Interviewer: The target is a DoxX family protein from Gordonia alkanivorans: MDTDEGVGGVASTDRESKAARVFGLVLAGVGIAHWLRPAAFDDLTSRAFPTDTRRWTLRNGTTEALLGVAIASRRLRPVGLVGLLGYVAFLAWRGVQARG

The starting design is a 94-residue minibinder: DEDEDEDEDEEEEEEEEEEEENDRFALKLLKVLKPLMEYLIAVLEQAIAENEAAGEGGPYSEAEIAVMEAALALLAIHAEYNAALIIELEEELQ

What is the site like?

Designer: It is mostly helical and hydrophobic, with some charged residues, and two binder helices lie against it. Every structure and outcome here is a computed prediction, untested by experiment.

Interviewer: The first step changes binder glutamate 19, which has no steady target contact, to aspartate. Does that compromise binding?

Designer: No, predicted binding matches the start, which remains the running best. This first-helix position still makes no steady contact.

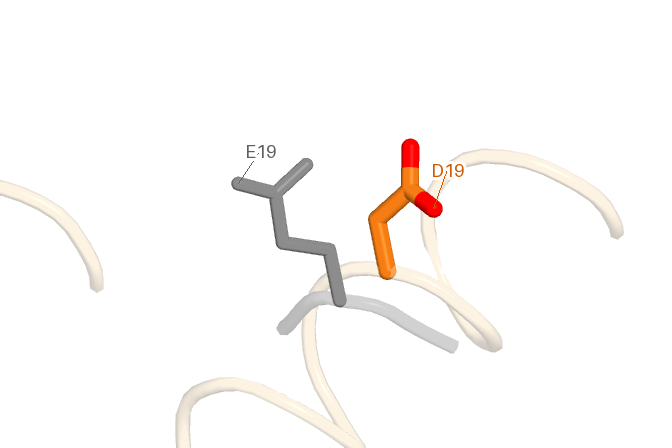
Glutamate 19 to aspartate, old binder overlaid on the new pose, with old side chain gray, new orange, and no target residues (blue elsewhere) close enough to draw. Dashes in these pictures mark polar contacts in a single prediction; the discussion ignores those that don't recur across predictions.

Interviewer: In the binder's second helix, Leu85 rests on target Ala40 and Phe41. How does leucine 85 to aspartate look?

Designer: Poor; predicted binding deteriorates sharply. No reliable pose emerges, probably because a charge suits that hydrophobic patch badly.

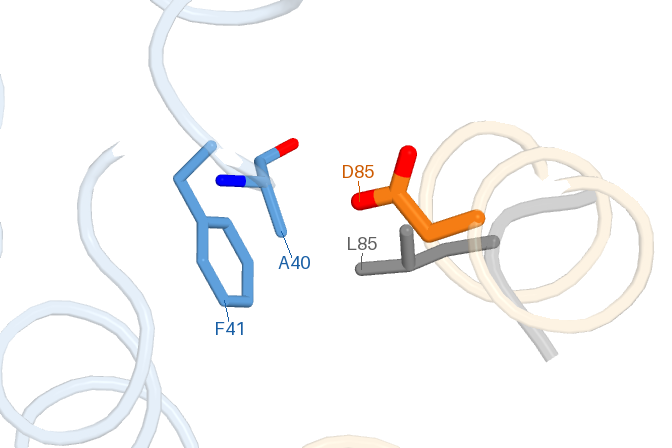
Leucine 85 to aspartate, overlaid on the earlier pose, with target Ala40 and Phe41.

Interviewer: Binder Leu74, on the same helix, touches target Tyr87 and Val88. Characterise the effect of leucine 74 to tyrosine.

Designer: Favourable: predicted binding improves greatly, making this the running best. Tyr74 meets target Phe23, Leu27 and Glu64, and hydrogen bonds to that glutamate, while binder His78 loses its bond to it. The ring plausibly fits the hydrophobic surface while its hydroxyl satisfies the carboxylate.

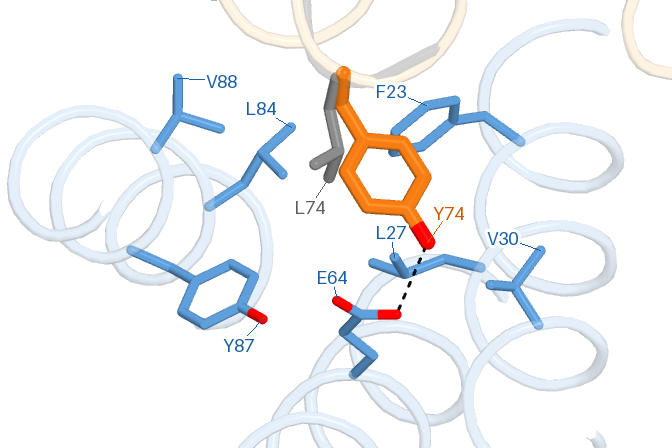
Leucine 74 to tyrosine, with target Phe23, Leu27, Glu64, Tyr87 and Val88.

Interviewer: Back beside target Ala40 and Phe41, how does leucine 85 to tyrosine stack up against the running best?

Designer: Far behind it in the predictions. There is no dependable pose, and the ring may be too bulky here.

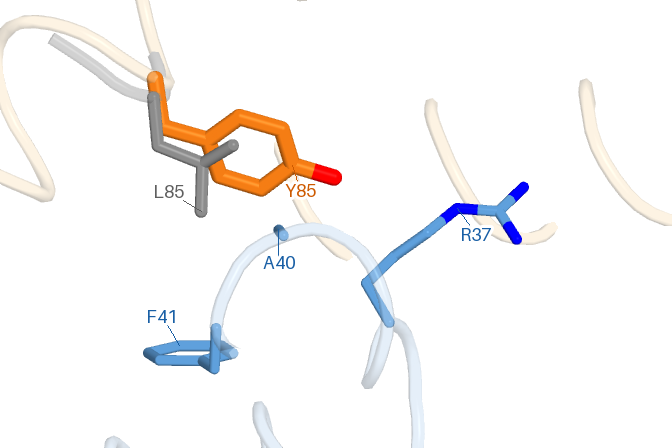
Leucine 85 to tyrosine, with target Arg37, Ala40 and Phe41.

Interviewer: In the binder's first helix, Leu33 covers target Val26, Gly29 and Val30. Does leucine 33 to phenylalanine lose or gain affinity?

Designer: It loses a lot of predicted affinity. Those contacts persist, but binder Asp23, Leu29 and His78 lose packing against target Arg37, Ala33 and Val30, respectively. The ring may wedge the helices apart.

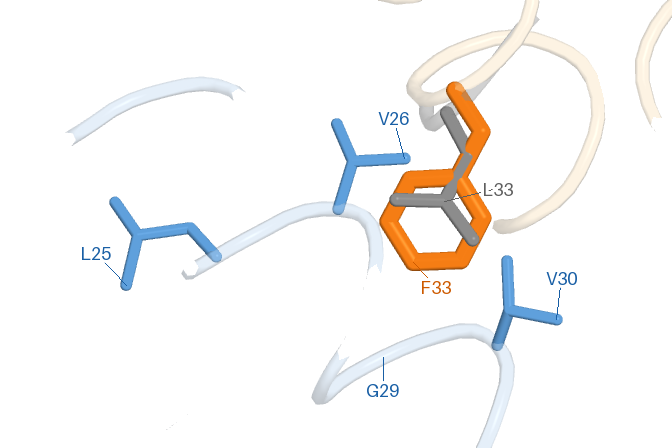
Leucine 33 to phenylalanine, with target Val26, Gly29 and Val30.

Interviewer: Binder Tyr74 engages target Phe23, Leu27 and Glu64. Does tyrosine 74 to glutamine improve binding?

Designer: No, predicted binding declines steeply, with no trustworthy pose. Glutamine can hydrogen bond too, so the ring's packing and reach probably matter.

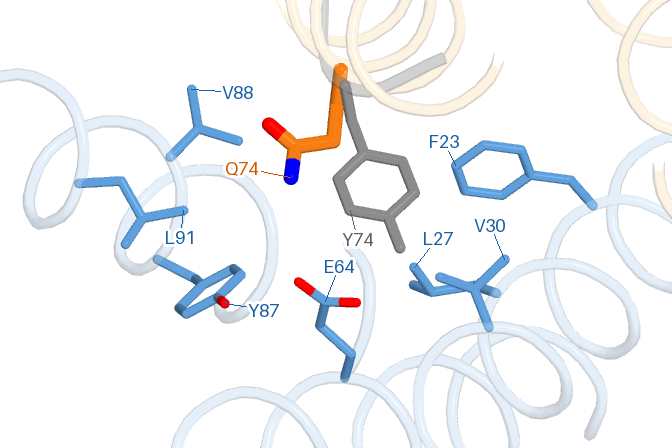
Tyrosine 74 to glutamine, with target Phe23, Leu27 and Glu64.

Interviewer: On the binder's second helix, Ala70 sits against target Leu85 and Val88. Does alanine 70 to leucine compromise binding?

Designer: Yes, severely, according to the prediction. Leucine only grazes target Val88, although binder Glu50 and Tyr60 gain polar contacts with target Arg15. Perhaps the larger side chain shifts the binder.

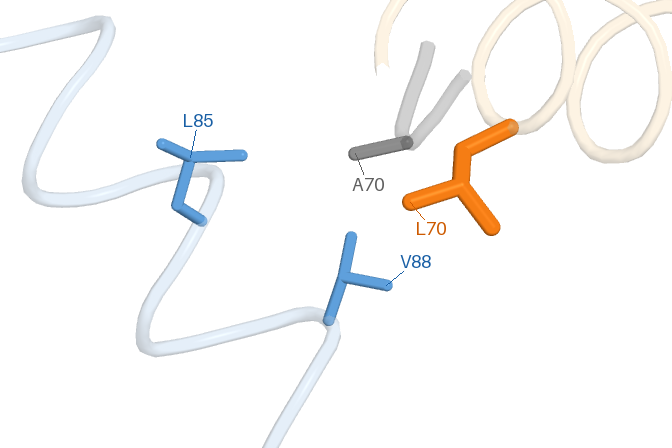
Alanine 70 to leucine, with target Leu85 and Val88.

Interviewer: Binder Asp23, in the first helix, forms a salt bridge with target Arg37. How does aspartate 23 to asparagine look?

Designer: Unremarkable, with predicted binding about unchanged, so aspartate stays. Asparagine touches Arg37 without the salt bridge, suggesting the charge adds little.

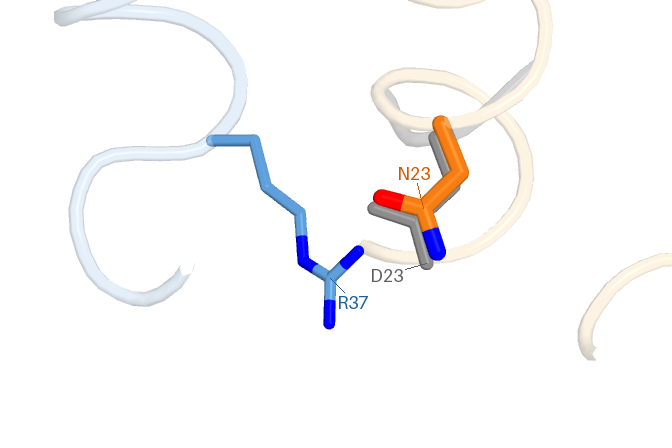
Aspartate 23 to asparagine, with target Arg37.

Interviewer: Binder Met37, in the first helix, contacts target Val26, while binder Leu89, in the second, brushes target Arg37. Characterise methionine 37 to valine with leucine 89 to glutamine.

Designer: Unfavourable: predicted binding suffers greatly, and the pose is uncertain. Valine is shorter and glutamine more polar, so either mutation could weaken packing.

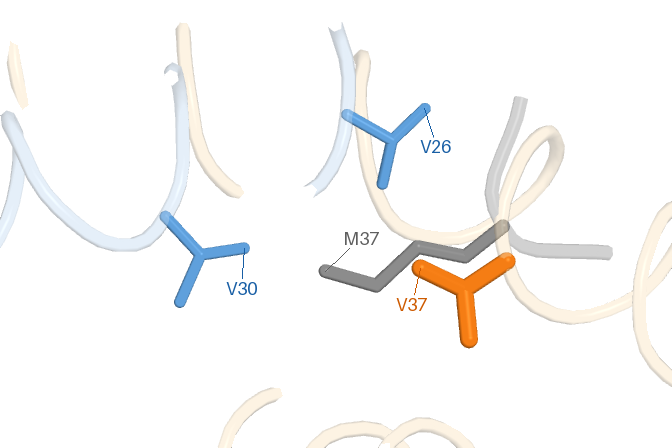
Methionine 37 to valine, with target Val26 and Val30.

Interviewer: Binder Val67, in the second helix, meets target Leu81 and Leu85. How does valine 67 to arginine stack up?

Designer: Behind the running best on predicted binding. Arginine keeps only the Leu81 contact, and its charge likely fits poorly among leucines.

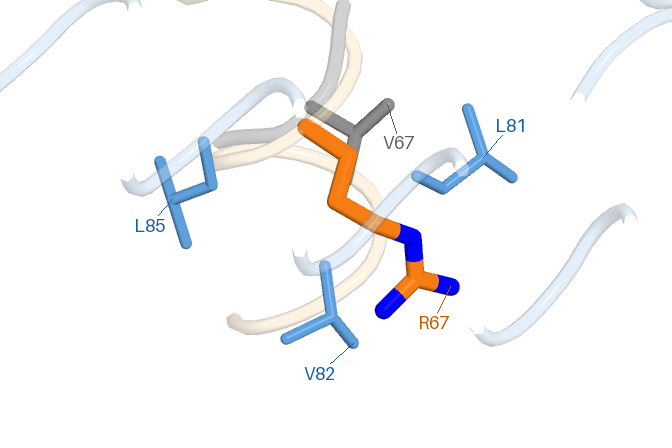
Valine 67 to arginine, with target Leu81, Val82 and Leu85.

Interviewer: Binder Leu29 touches target Gly29, Ile32 and Ala33. Binder Tyr81 lies against target Ala40, Phe41 and Leu44, hydrogen bonding to the Ala40 backbone. Does leucine 29 to tyrosine with tyrosine 81 to valine lose or gain affinity?

Designer: It loses predicted affinity heavily. Tyr29 bonds to the target's Gly29 backbone and touches its Ala33 and Leu36, but Val81 retains only target Phe41, and contacts shift elsewhere. Losing the ring at 81 may be costly, though neither mutation is tested alone.

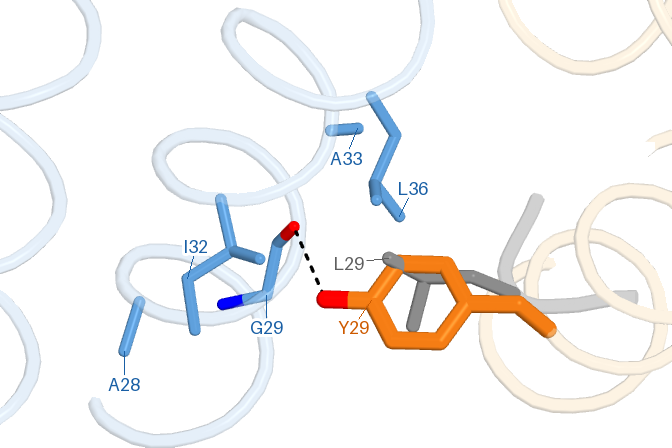
Leucine 29 to tyrosine, with target Gly29, Ile32, Ala33 and Leu36.

Interviewer: Next come leucine 33 to tyrosine, over target Val26, Gly29 and Val30, and leucine 85 to methionine, over target Ala40 and Phe41. Does binding improve?

Designer: No, modelled binding declines sharply. Tyr33 loses target Gly29, Met85 only skims target Ala40, and other first-helix contacts disappear. This resembles the apparent crowding by phenylalanine at 33, although methionine may contribute.

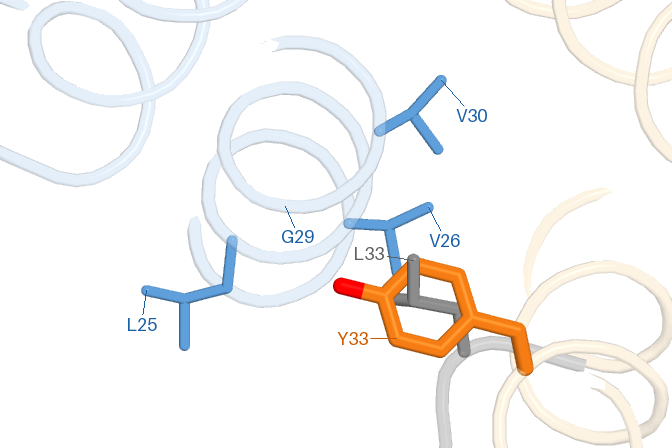
Leucine 33 to tyrosine, with target Val26, Gly29 and Val30.

Interviewer: The binder's own Glu64, in its second helix, has no lasting target contact. Does glutamate 64 to aspartate compromise binding?

Designer: No, it is predicted to match the running best, which stays. Aspartate makes no lasting contact either, which probably explains it.

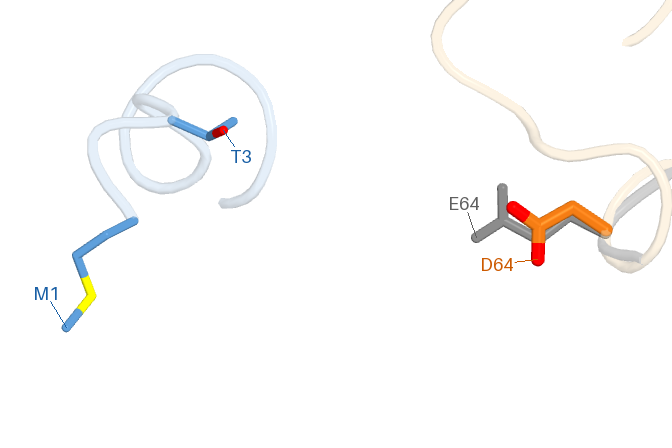
Binder glutamate 64 to aspartate, with target Met1 and Thr3.

Interviewer: Binder Leu33 covers target Val26, Gly29 and Val30, and binder Leu75 touches target Phe23. How does leucine 33 to arginine with leucine 75 to phenylalanine look?

Designer: Poor; predicted binding deteriorates greatly, leaving no convincing pose. A buried charge at 33 or extra bulk at 75 could be responsible.

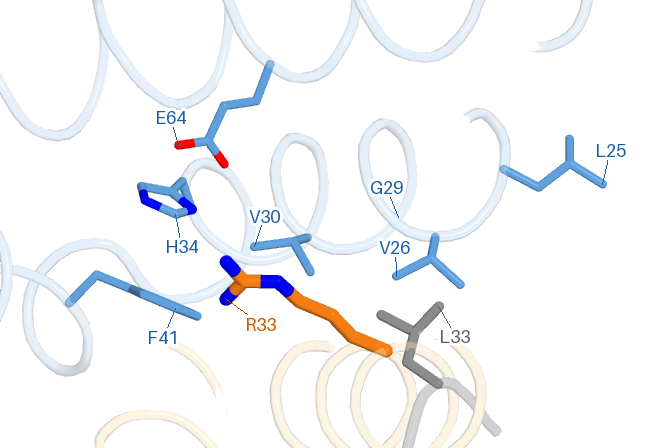
Leucine 33 to arginine, overlaid on the earlier pose, with target Val26, Gly29 and Val30.

Interviewer: Binder Asn22 scarcely reaches target Leu36, and binder Glu92 forms a salt bridge with target Arg37. Characterise asparagine 22 to lysine with glutamate 92 to phenylalanine.

Designer: Favourable: predicted binding improves, and both mutations join the running best. Lys22 lies against target Leu36, Phe92 only grazes target Arg37, and binder Leu89 now settles against that arginine. Added packing may outweigh the lost salt bridge, but this step cannot credit either mutation alone.

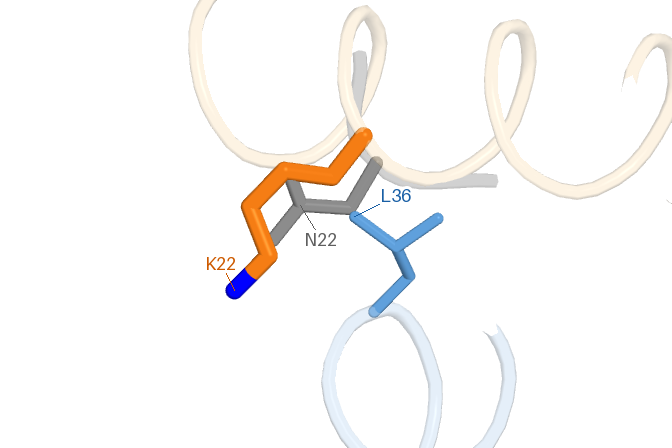
Asparagine 22 to lysine, with target Leu36.

Interviewer: Binder Ala26, in the first helix, touches target Leu36. How does alanine 26 to leucine stack up?

Designer: Ahead on predicted binding, so it becomes the running best. Leucine spans target Ala33, Leu36 and Arg37, probably filling spare room, although binder Leu29 loses target Ile32.

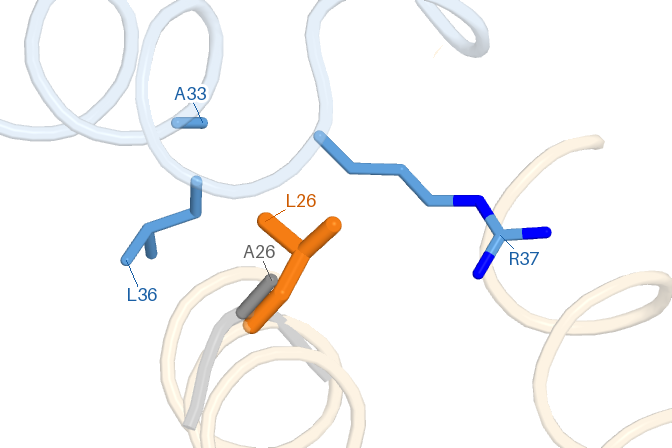
Alanine 26 to leucine, with target Ala33, Leu36 and Arg37.

Interviewer: Binder Leu40 nestles among target Ala19, Val22, Phe23 and Val26, while binder Phe92 brushes target Arg37. Does leucine 40 to glutamine with phenylalanine 92 to valine lose or gain affinity?

Designer: It loses predicted affinity. Gln40 bonds to the target's Ala19 backbone and keeps Val22 and Phe23 but loses Val26. Val92 has no steady contact, and binder Tyr74 loses target Phe23. Reduced hydrophobic packing is a likely cause, with either mutation possibly contributing.

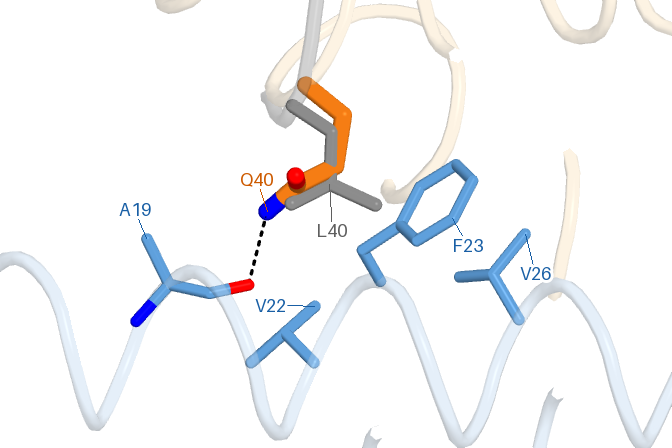
Leucine 40 to glutamine, with target Ala19, Val22, Phe23 and Val26.

Interviewer: Which design is best overall?

Designer: The one combining leucine 74 to tyrosine, asparagine 22 to lysine, glutamate 92 to phenylalanine and alanine 26 to leucine. It is predicted to bind far better than the start, with a confidently modelled interface: DEDEDEDEDEEEEEEEEEEEEKDRFLLKLLKVLKPLMEYLIAVLEQAIAENEAAGEGGPYSEAEIAVMEAALAYLAIHAEYNAALIIELEEFLQ

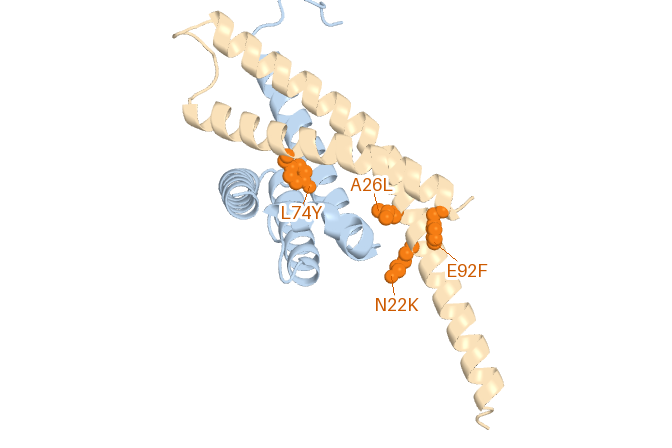
The final complex, target pale blue and binder pale orange, with side chains that differ from the start as orange spheres.

Interviewer: What does this target want from a binder?

Designer: The predictions favor an aliphatic first-helix face, with leucines at 26, 29, 33 and 40 and methionine at 37, covering the target from Ala19 to Arg37. On the second helix, they favor Tyr74 reaching target Phe23, Leu27 and Glu64, a small residue at 70, valine at 67 and leucine at 85. Tyr81, Lys22 and Phe92 belong to the best design, but are judged only through paired mutations.

They disfavor aromatic bulk at binder positions 33 and 85, charge at 67 and 85, and glutamine in place of the ring at 74. Around target Leu36 and Arg37, they appear to favor close packing over preserving any single salt bridge.